The target is a FadR/GntR family transcriptional regulator from Alphaproteobacteria: MPVKETLLVEGATPPDLMRSRLILEPQVAAEAAQHADKSDVIKLRSKVAGGRAARDRSECEQADDAFHRAIAETSRNPVLVGFLIYLSGARRRVVWQREWDRTYRRIAPNEFQTIHSDQHSKIVDAIEAGDPAAALRAMEAHLKSIEVMILDSRPHQRRE

The starting design is an 88-residue minibinder: SKAERIAARQARIKQLYEQMQQTFQQMMSLDDQLEALFEANADSDEDDEEFEEEARSLVQQINSLFYQFLSKLQEVAKLLAENAADAQ

The predicted pose of the binder on its target:
């Protein structure tokens, strides 16, 4: 592994990235619910539809980024938008992708199209209703569900 | 009063978001410096202690700012929850 890629892994781990999402994104969804208008909701629905149409890992990742970015833009809070974009950039780096695979499993495209996109739709429902507490809870539940799904296949590896 | 406590928390939330913006700008500046450092050493596969020390220092500074940002965001979330409780 090149020195550059190795040093970048030392800066932020996949669990750190996951923890930061759990702190940030529920609050982003709550703020989006306070500010969303009809055109925001239409845009969010189109991002959910994009996720249901995603056919491979790359398309799923792009659809996920597009959805969460659209929610952040709906929040009208540039600090939250900026940091969420930064986290998306960090996740796309090769060294973080490799370290992710050592730590977690990946959500399969069929899981993304169905379970994951259903959860995205529930977040949009709360935002459309203008209910910040419901939006917060829906995003938090979504991220906790992801955390469970990405850890399920790891606990039985043994060390000698 | 309750209204005064809510207003004080809102002022603190605004201050925290301003600090978070400054922290994020510092992170982006350091990330640019790190990228420039790697570009200046792009064709080296030799052990270069000075390069590695400088790169590690930049990464450690970015990591410190990353956790400072998250700490401030957690405080914002707490203050918002307290204001929501007082508003009910």

The site is largely helical. Its hydrophobic centre includes target Ile23, Leu24, Val79, Leu80, Phe83 and Tyr86, bordered by charged residues such as Lys4, Glu10, Asp16, Glu31 and Arg93. The binder lays two helices across this surface. All structures are predictions, and every binding outcome is computed from their interfaces rather than measured. Each mutant is made from, and compared with, the best design so far, called the parent sequence.

## Mutant 1

D31K+E52D is predicted to impair binding severely. In the parent sequence, binder Asp31 on helix 1 forms a salt bridge with target Arg93, and binder Glu52 on helix 2 rests against target Val3. The mutant cannot be placed reliably on the target. Repulsion between the new lysine and Arg93 is a plausible cause, although the shorter acid at position 52 may contribute.

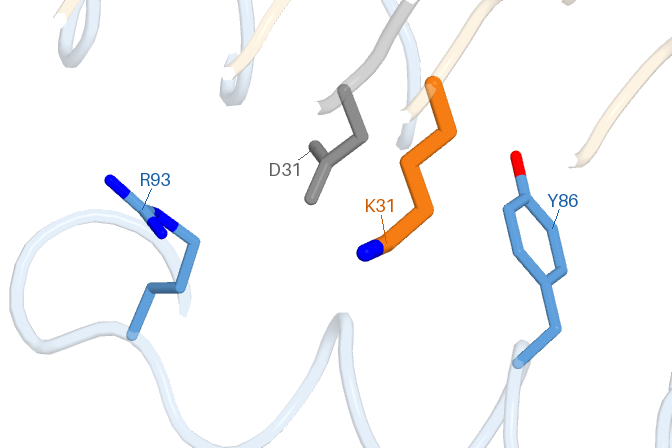
Binder replacement D31K beside target Tyr86 and Arg93, with the old side chain gray, the new one orange and target residues blue. Each close-up shows one of several predicted models, with close polar atoms joined by dashes; the discussion ignores those that don't recur across predictions.

## Mutant 2

With F38Y+V59H+L80Y, computed binding goes down. Binder Phe38 originally lies against target Lys4, while binder Val59 grazes target Leu7, Glu10 and Gly11, and binder Leu80 just reaches target Gln27 and Glu31. All three replacements add bulk and may crowd the interface, but the modelled complex is too uncertain to show this.

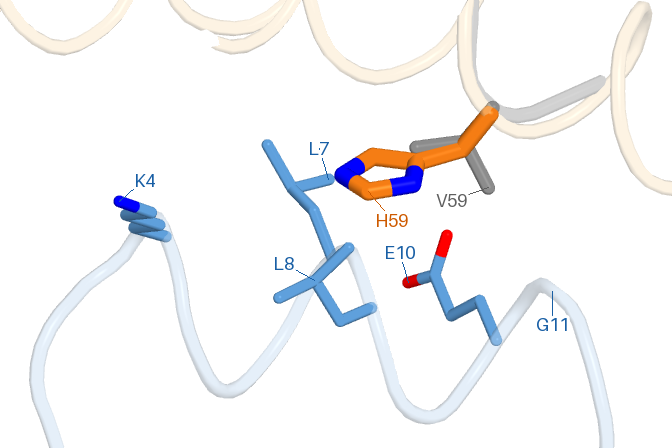
V59H laid onto the parent's pose, near target Leu7, Glu10 and Gly11.

## Mutant 3

Y17L+F69V+Q74I makes predicted affinity fall sharply, leaving no dependable binding geometry. In the parent sequence, binder Tyr17 hydrogen-bonds to target Glu31 and covers target Val79 and Leu80. Binder Phe69 meets target Val79 and Phe83, and binder Gln74 meets target Ile23. Removing two aromatic rings probably hollows out the central packing, and leucine has no hydroxyl to offer Glu31.

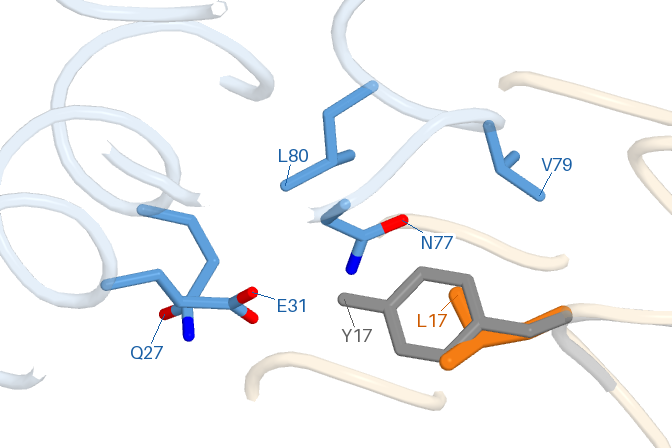
Y17L laid onto the parent's pose, near target Glu31, Val79 and Leu80.

## Mutant 4

V59Y+N63H is computed to be unfavorable. Binder Val59 and Asn63 occupy successive turns of helix 2, both near target Gly11. Glycine lets a partner approach closely, so two rigid rings may fit poorly here, though their contacts cannot be established.

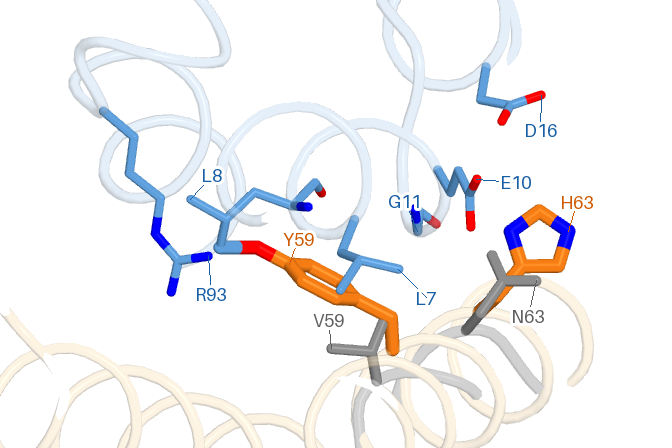
V59Y+N63H near target Leu7, Glu10, Gly11 and Asp16.

## Mutant 5

For M28Y+R56H, predicted affinity falls and the binder's placement becomes uncertain. Binder Met28 originally contacts target Tyr86, while binder Arg56 lies along target Leu7 and pairs with Glu10. Histidine, shorter and mostly neutral, is unlikely to keep that salt bridge, but its effect is not separated from the tyrosine's.

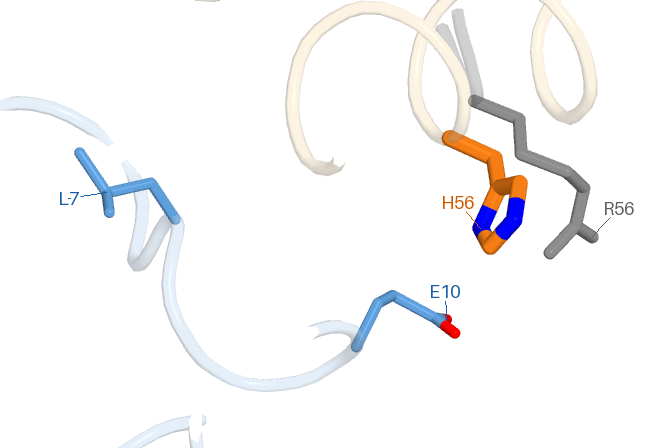
R56H beside target Leu7 and Glu10.

## Mutant 6

With Y17E+F38Y+F69L, computed binding goes far down, and no trustworthy complex emerges. Binder Tyr17 and Phe69 again lose the rings that flank target Val79, and a carboxylate replaces the group that hydrogen-bonds to acidic target Glu31. Poorer packing and charge repulsion are both likely; the role of the added hydroxyl near target Lys4 is unknown.

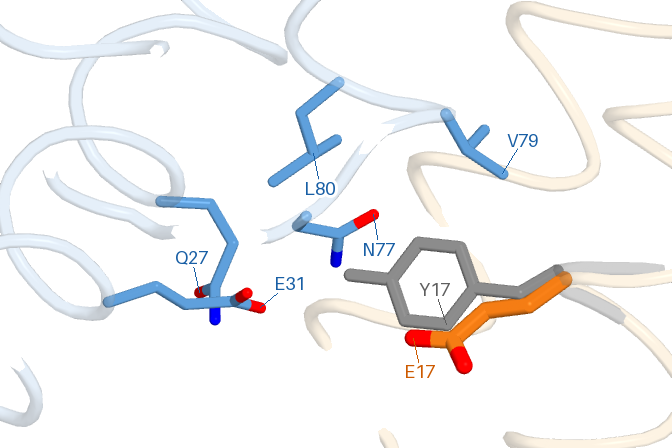
Y17E laid onto the parent's pose, near target Glu31, Val79 and Leu80.

## Mutant 7

L80Q is predicted to improve binding. Binder Leu80, late in helix 2, only brushes target Gln27 and Glu31, whereas glutamine hydrogen-bonds to both. An amide, able to donate and accept hydrogen bonds, appears to suit this polar edge. Binder Leu73 also gains contact with target Gln27 and Leu80, although binder Asp31 loses its bridge to target Arg93. This mutant becomes the parent sequence.

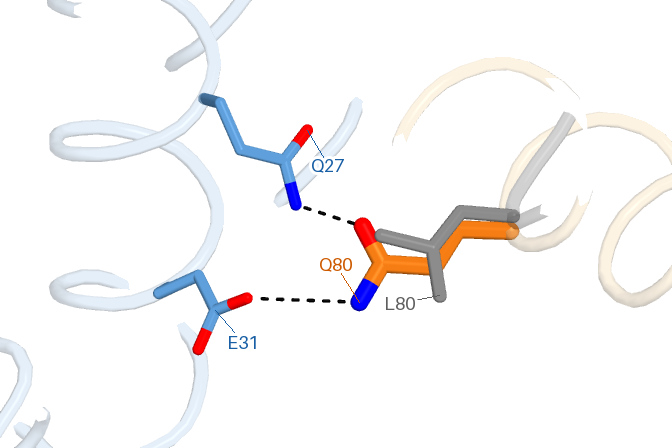
L80Q beside target Gln27 and Glu31.

## Mutant 8

I62P is computed to be highly unfavorable, with no reliable bound arrangement. Binder Ile62 makes only marginal contact with target Tyr86, so lost packing explains little. More probably proline, lacking a backbone amide hydrogen, disrupts helix 2.

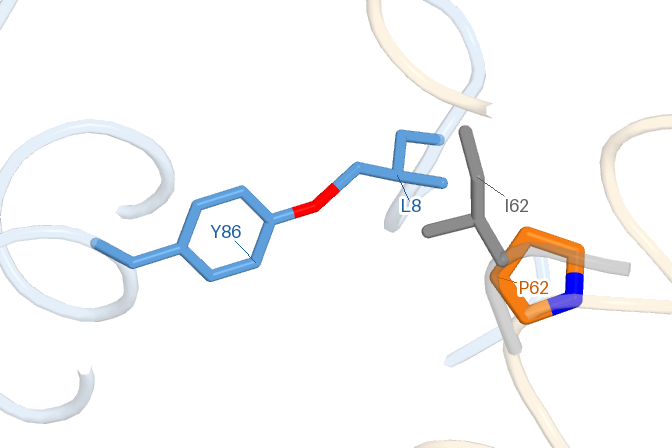
I62P near target Leu8 and Tyr86.

## Mutant 9

After Q21V+L34I, predicted affinity falls steeply and the mode of binding is unresolved. Binder Gln21 originally touches target Val79, and binder Leu34 skims target Leu8. These modest contacts hardly account for the loss; two β-branched residues may instead destabilize helix 1.

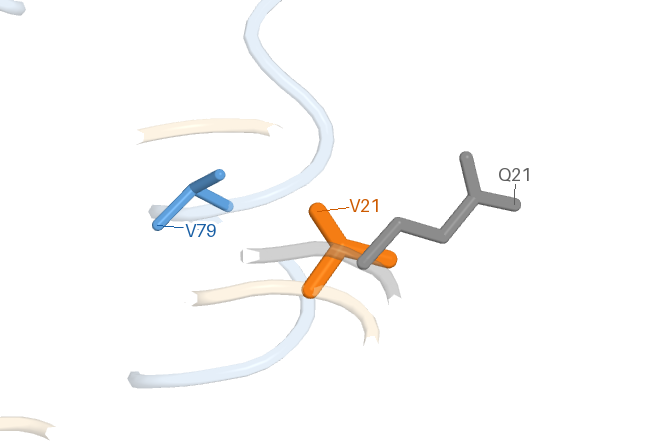
Q21V beside target Val79.

## Mutant 10

Q21D+Q80E leaves computed binding essentially unchanged. Binder Asp21 keeps the contact with target Val79. Binder Glu80 still hydrogen-bonds to target Gln27 but brings a like charge close to target Glu31, which loses its hydrogen bonds to binder positions 17 and 80. The contacts do not reveal why this costs so little. The parent sequence is retained.

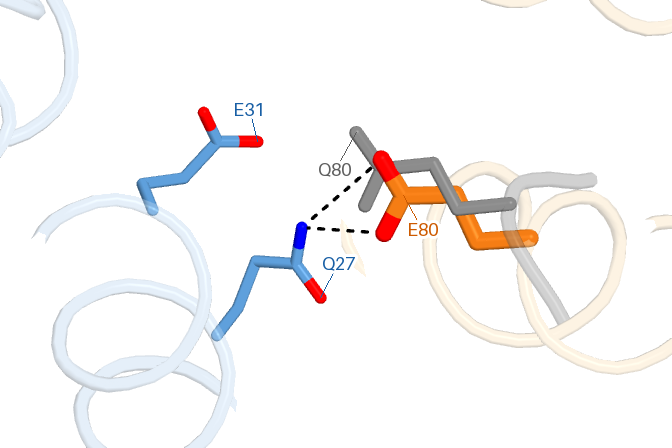
Q80E beside target Gln27 and Glu31.

## Mutant 11

M20V+F69V is predicted to impair binding greatly. Binder Met20 and Phe69 converge on target Val79 from different helices, with Phe69 also reaching target Phe83. Valines are probably too short to fill this space, although the mutant's own contacts remain undetermined.

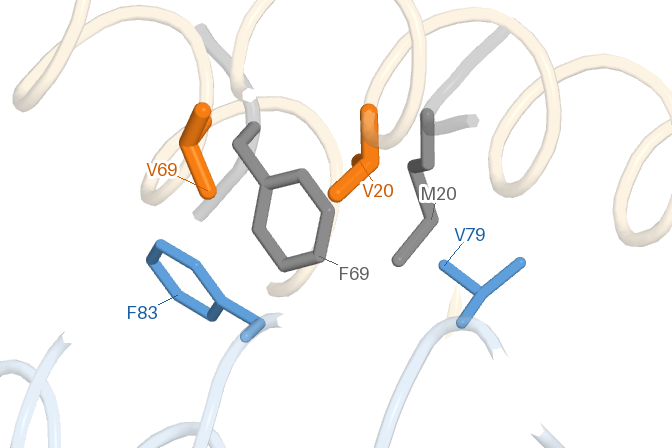
M20V+F69V near target Val79 and Phe83.

## Mutant 12

With Q21K+Q60R+Q80K, computed binding goes down sharply. Binder Lys21 still touches target Val79, position 60 remains without a stable partner, and binder Lys80 trades glutamine's hydrogen bonds for a salt bridge with target Glu31. Binder Tyr17 separates from target Leu80, while binder Phe38 and Ala77 gain target Leu7 and Gln27, respectively. These mixed changes do not explain so large a loss, but they show that a new salt bridge guarantees nothing.

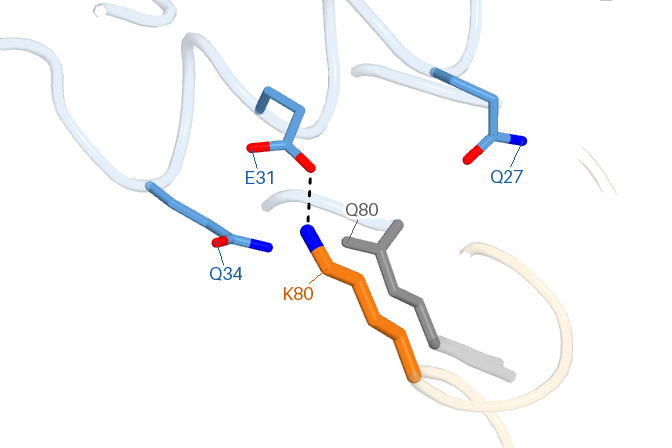
Q80K beside target Gln27, Glu31 and Gln34.

## Mutant 13

E53A has no appreciable effect on predicted affinity. Neither glutamate nor alanine at this helix 2 position engages the target consistently, which presumably explains the tolerance. The replacement is not carried forward.

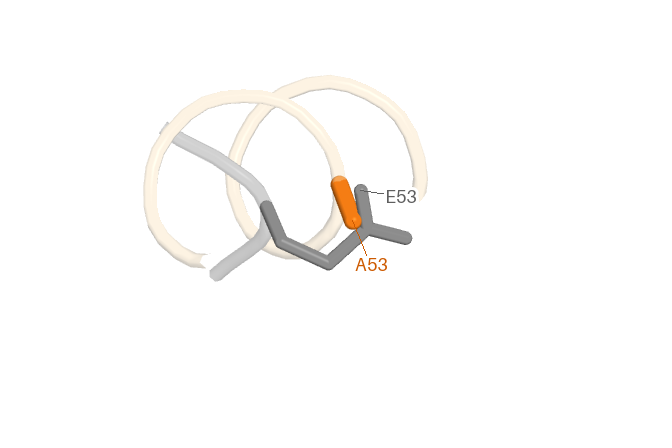
E53A, with no target residue close enough to be drawn.

## Mutant 14

F69W is computed to be strongly unfavorable, and the binder no longer settles into a credible position. Binder Phe69 sits against target Val79 and Phe83, where the larger indole probably lacks room. Together with the valine and leucine mutants, which carry other replacements, this suggests a space closely matched to phenylalanine.

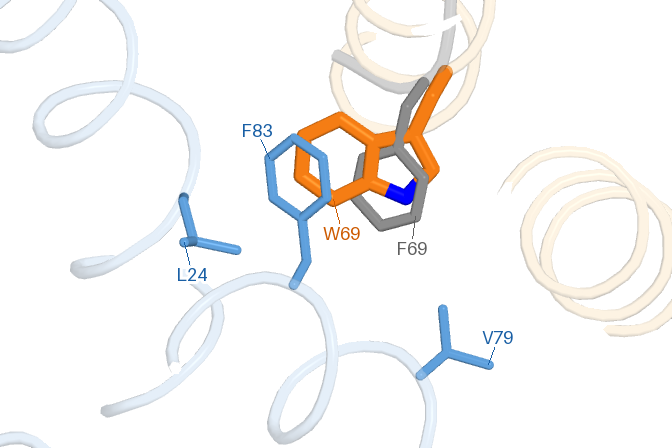
F69W laid onto the parent's pose, near target Leu24, Val79 and Phe83.

## Mutant 15

For V59F+F66L+Q80K, predicted affinity falls. Binder Phe66 spans target Ser20, Phe83, Tyr86 and Leu87, whereas leucine reaches only Phe83. Binder Phe59 settles against target Leu8 and Gly11, and binder Lys80 pairs with target Glu31 but gives up Gln27. Among other shifts, binder Tyr17 loses target Leu80, as in the previous Q80K mutant. Thinner central packing may outweigh the gains, though no replacement is isolated.

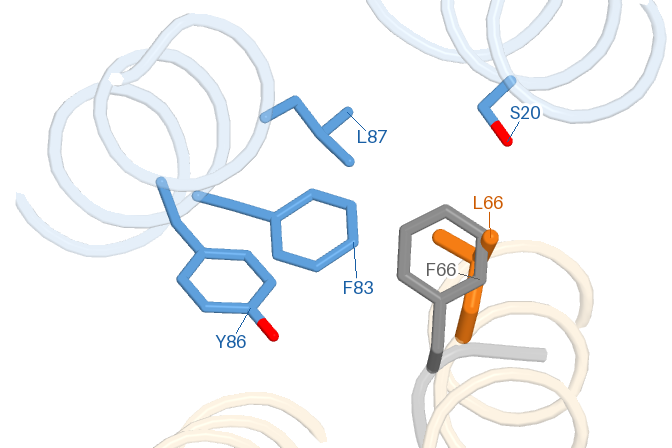
F66L near target Ser20, Phe83, Tyr86 and Leu87.

## Mutant 16

With F24L+N63K, computed binding goes up greatly. Binder Leu24 preserves phenylalanine's contacts with target Gly82, Phe83 and Tyr86. Binder Asn63 hydrogen-bonds to the backbone of target Gly11; the longer lysine instead bonds to the backbone of target Glu10 and forms a salt bridge with Asp16. Binder Asp31 regains target Arg93 and meets Tyr86, while binder Tyr17 adds a hydrogen bond to target Asn77. Charge complementarity and easier seating of the smaller leucine may both contribute. Both replacements enter the parent sequence.

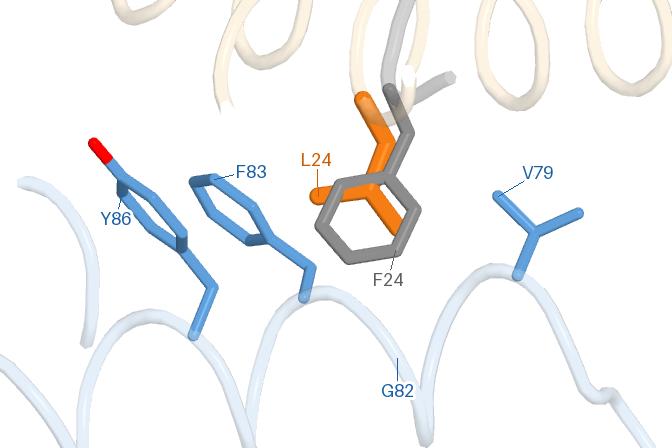
F24L near target Val79, Gly82, Phe83 and Tyr86.

## Mutant 17

For Q21G+A42P+F66I, predicted affinity rises. Binder Gly21 retains little contact with target Val79, while binder Pro42, in the connecting loop, gains a backbone hydrogen bond to target Lys4 that alanine lacks. Binder Ile66 keeps target Phe83 and exchanges Asp16, Ser20 and Leu87 for Tyr86. Binder Arg56 gains a salt bridge with target Glu10, although binder Tyr17 loses its hydrogen bond to target Asn77 and binder Met28 leaves target Tyr86. Proline may usefully stiffen the loop, but the credit cannot be apportioned. All three replacements are kept.

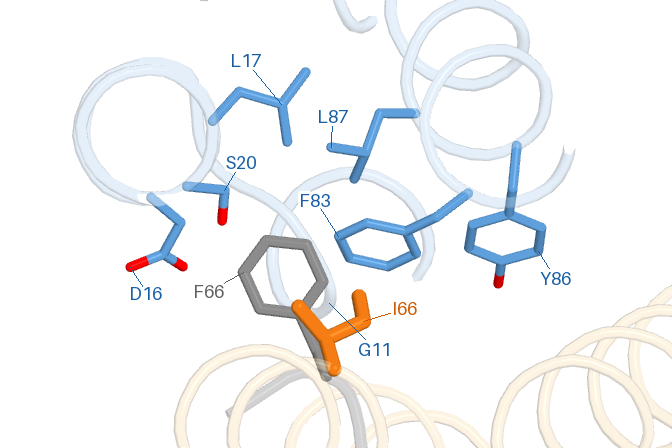
F66I near target Asp16, Ser20, Phe83, Tyr86 and Leu87.

## What the predictions favor

The best design carries Q21G+F24L+A42P+N63K+F66I+L80Q, with a confidently modelled interface and computed binding far above that of the start: SKAERIAARQARIKQLYEQMGQTLQQMMSLDDQLEALFEANPDSDEDDEEFEEEARSLVQQIKSLIYQFLSKLQEVAKLQAENAADAQ

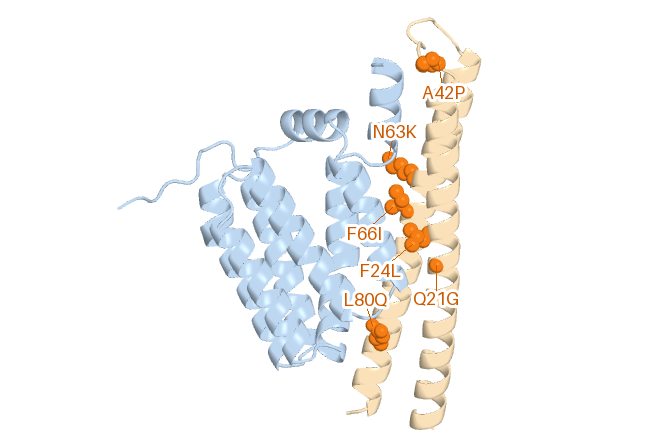
The final complex, with the target pale blue, the binder pale orange and side chains that differ from the start as orange spheres.

The predictions favor a hydrophobic binder face over target Val79, Phe83, Tyr86 and their neighbours, supplied by binder Tyr17, Met20, Leu24, Met27, Ile66, Phe69, Leu70 and Leu73. Tyrosine at 17 and phenylalanine at 69 are best retained, whereas positions 24 and 66 can accommodate aliphatic side chains.

Around this centre, they favor matched polar partners: binder Gln80 for target Gln27 and Glu31, binder Lys63 and Arg56 for target Asp16 and Glu10, binder Asp31 for target Arg93, and loop backbone for target Lys4. They disfavor proline within helix 2 and tryptophan at 69. On the weaker evidence of combined replacements, they also disfavor smaller residues at binder positions 17, 20 and 69, rings at 59, and lysine at 31 or 80.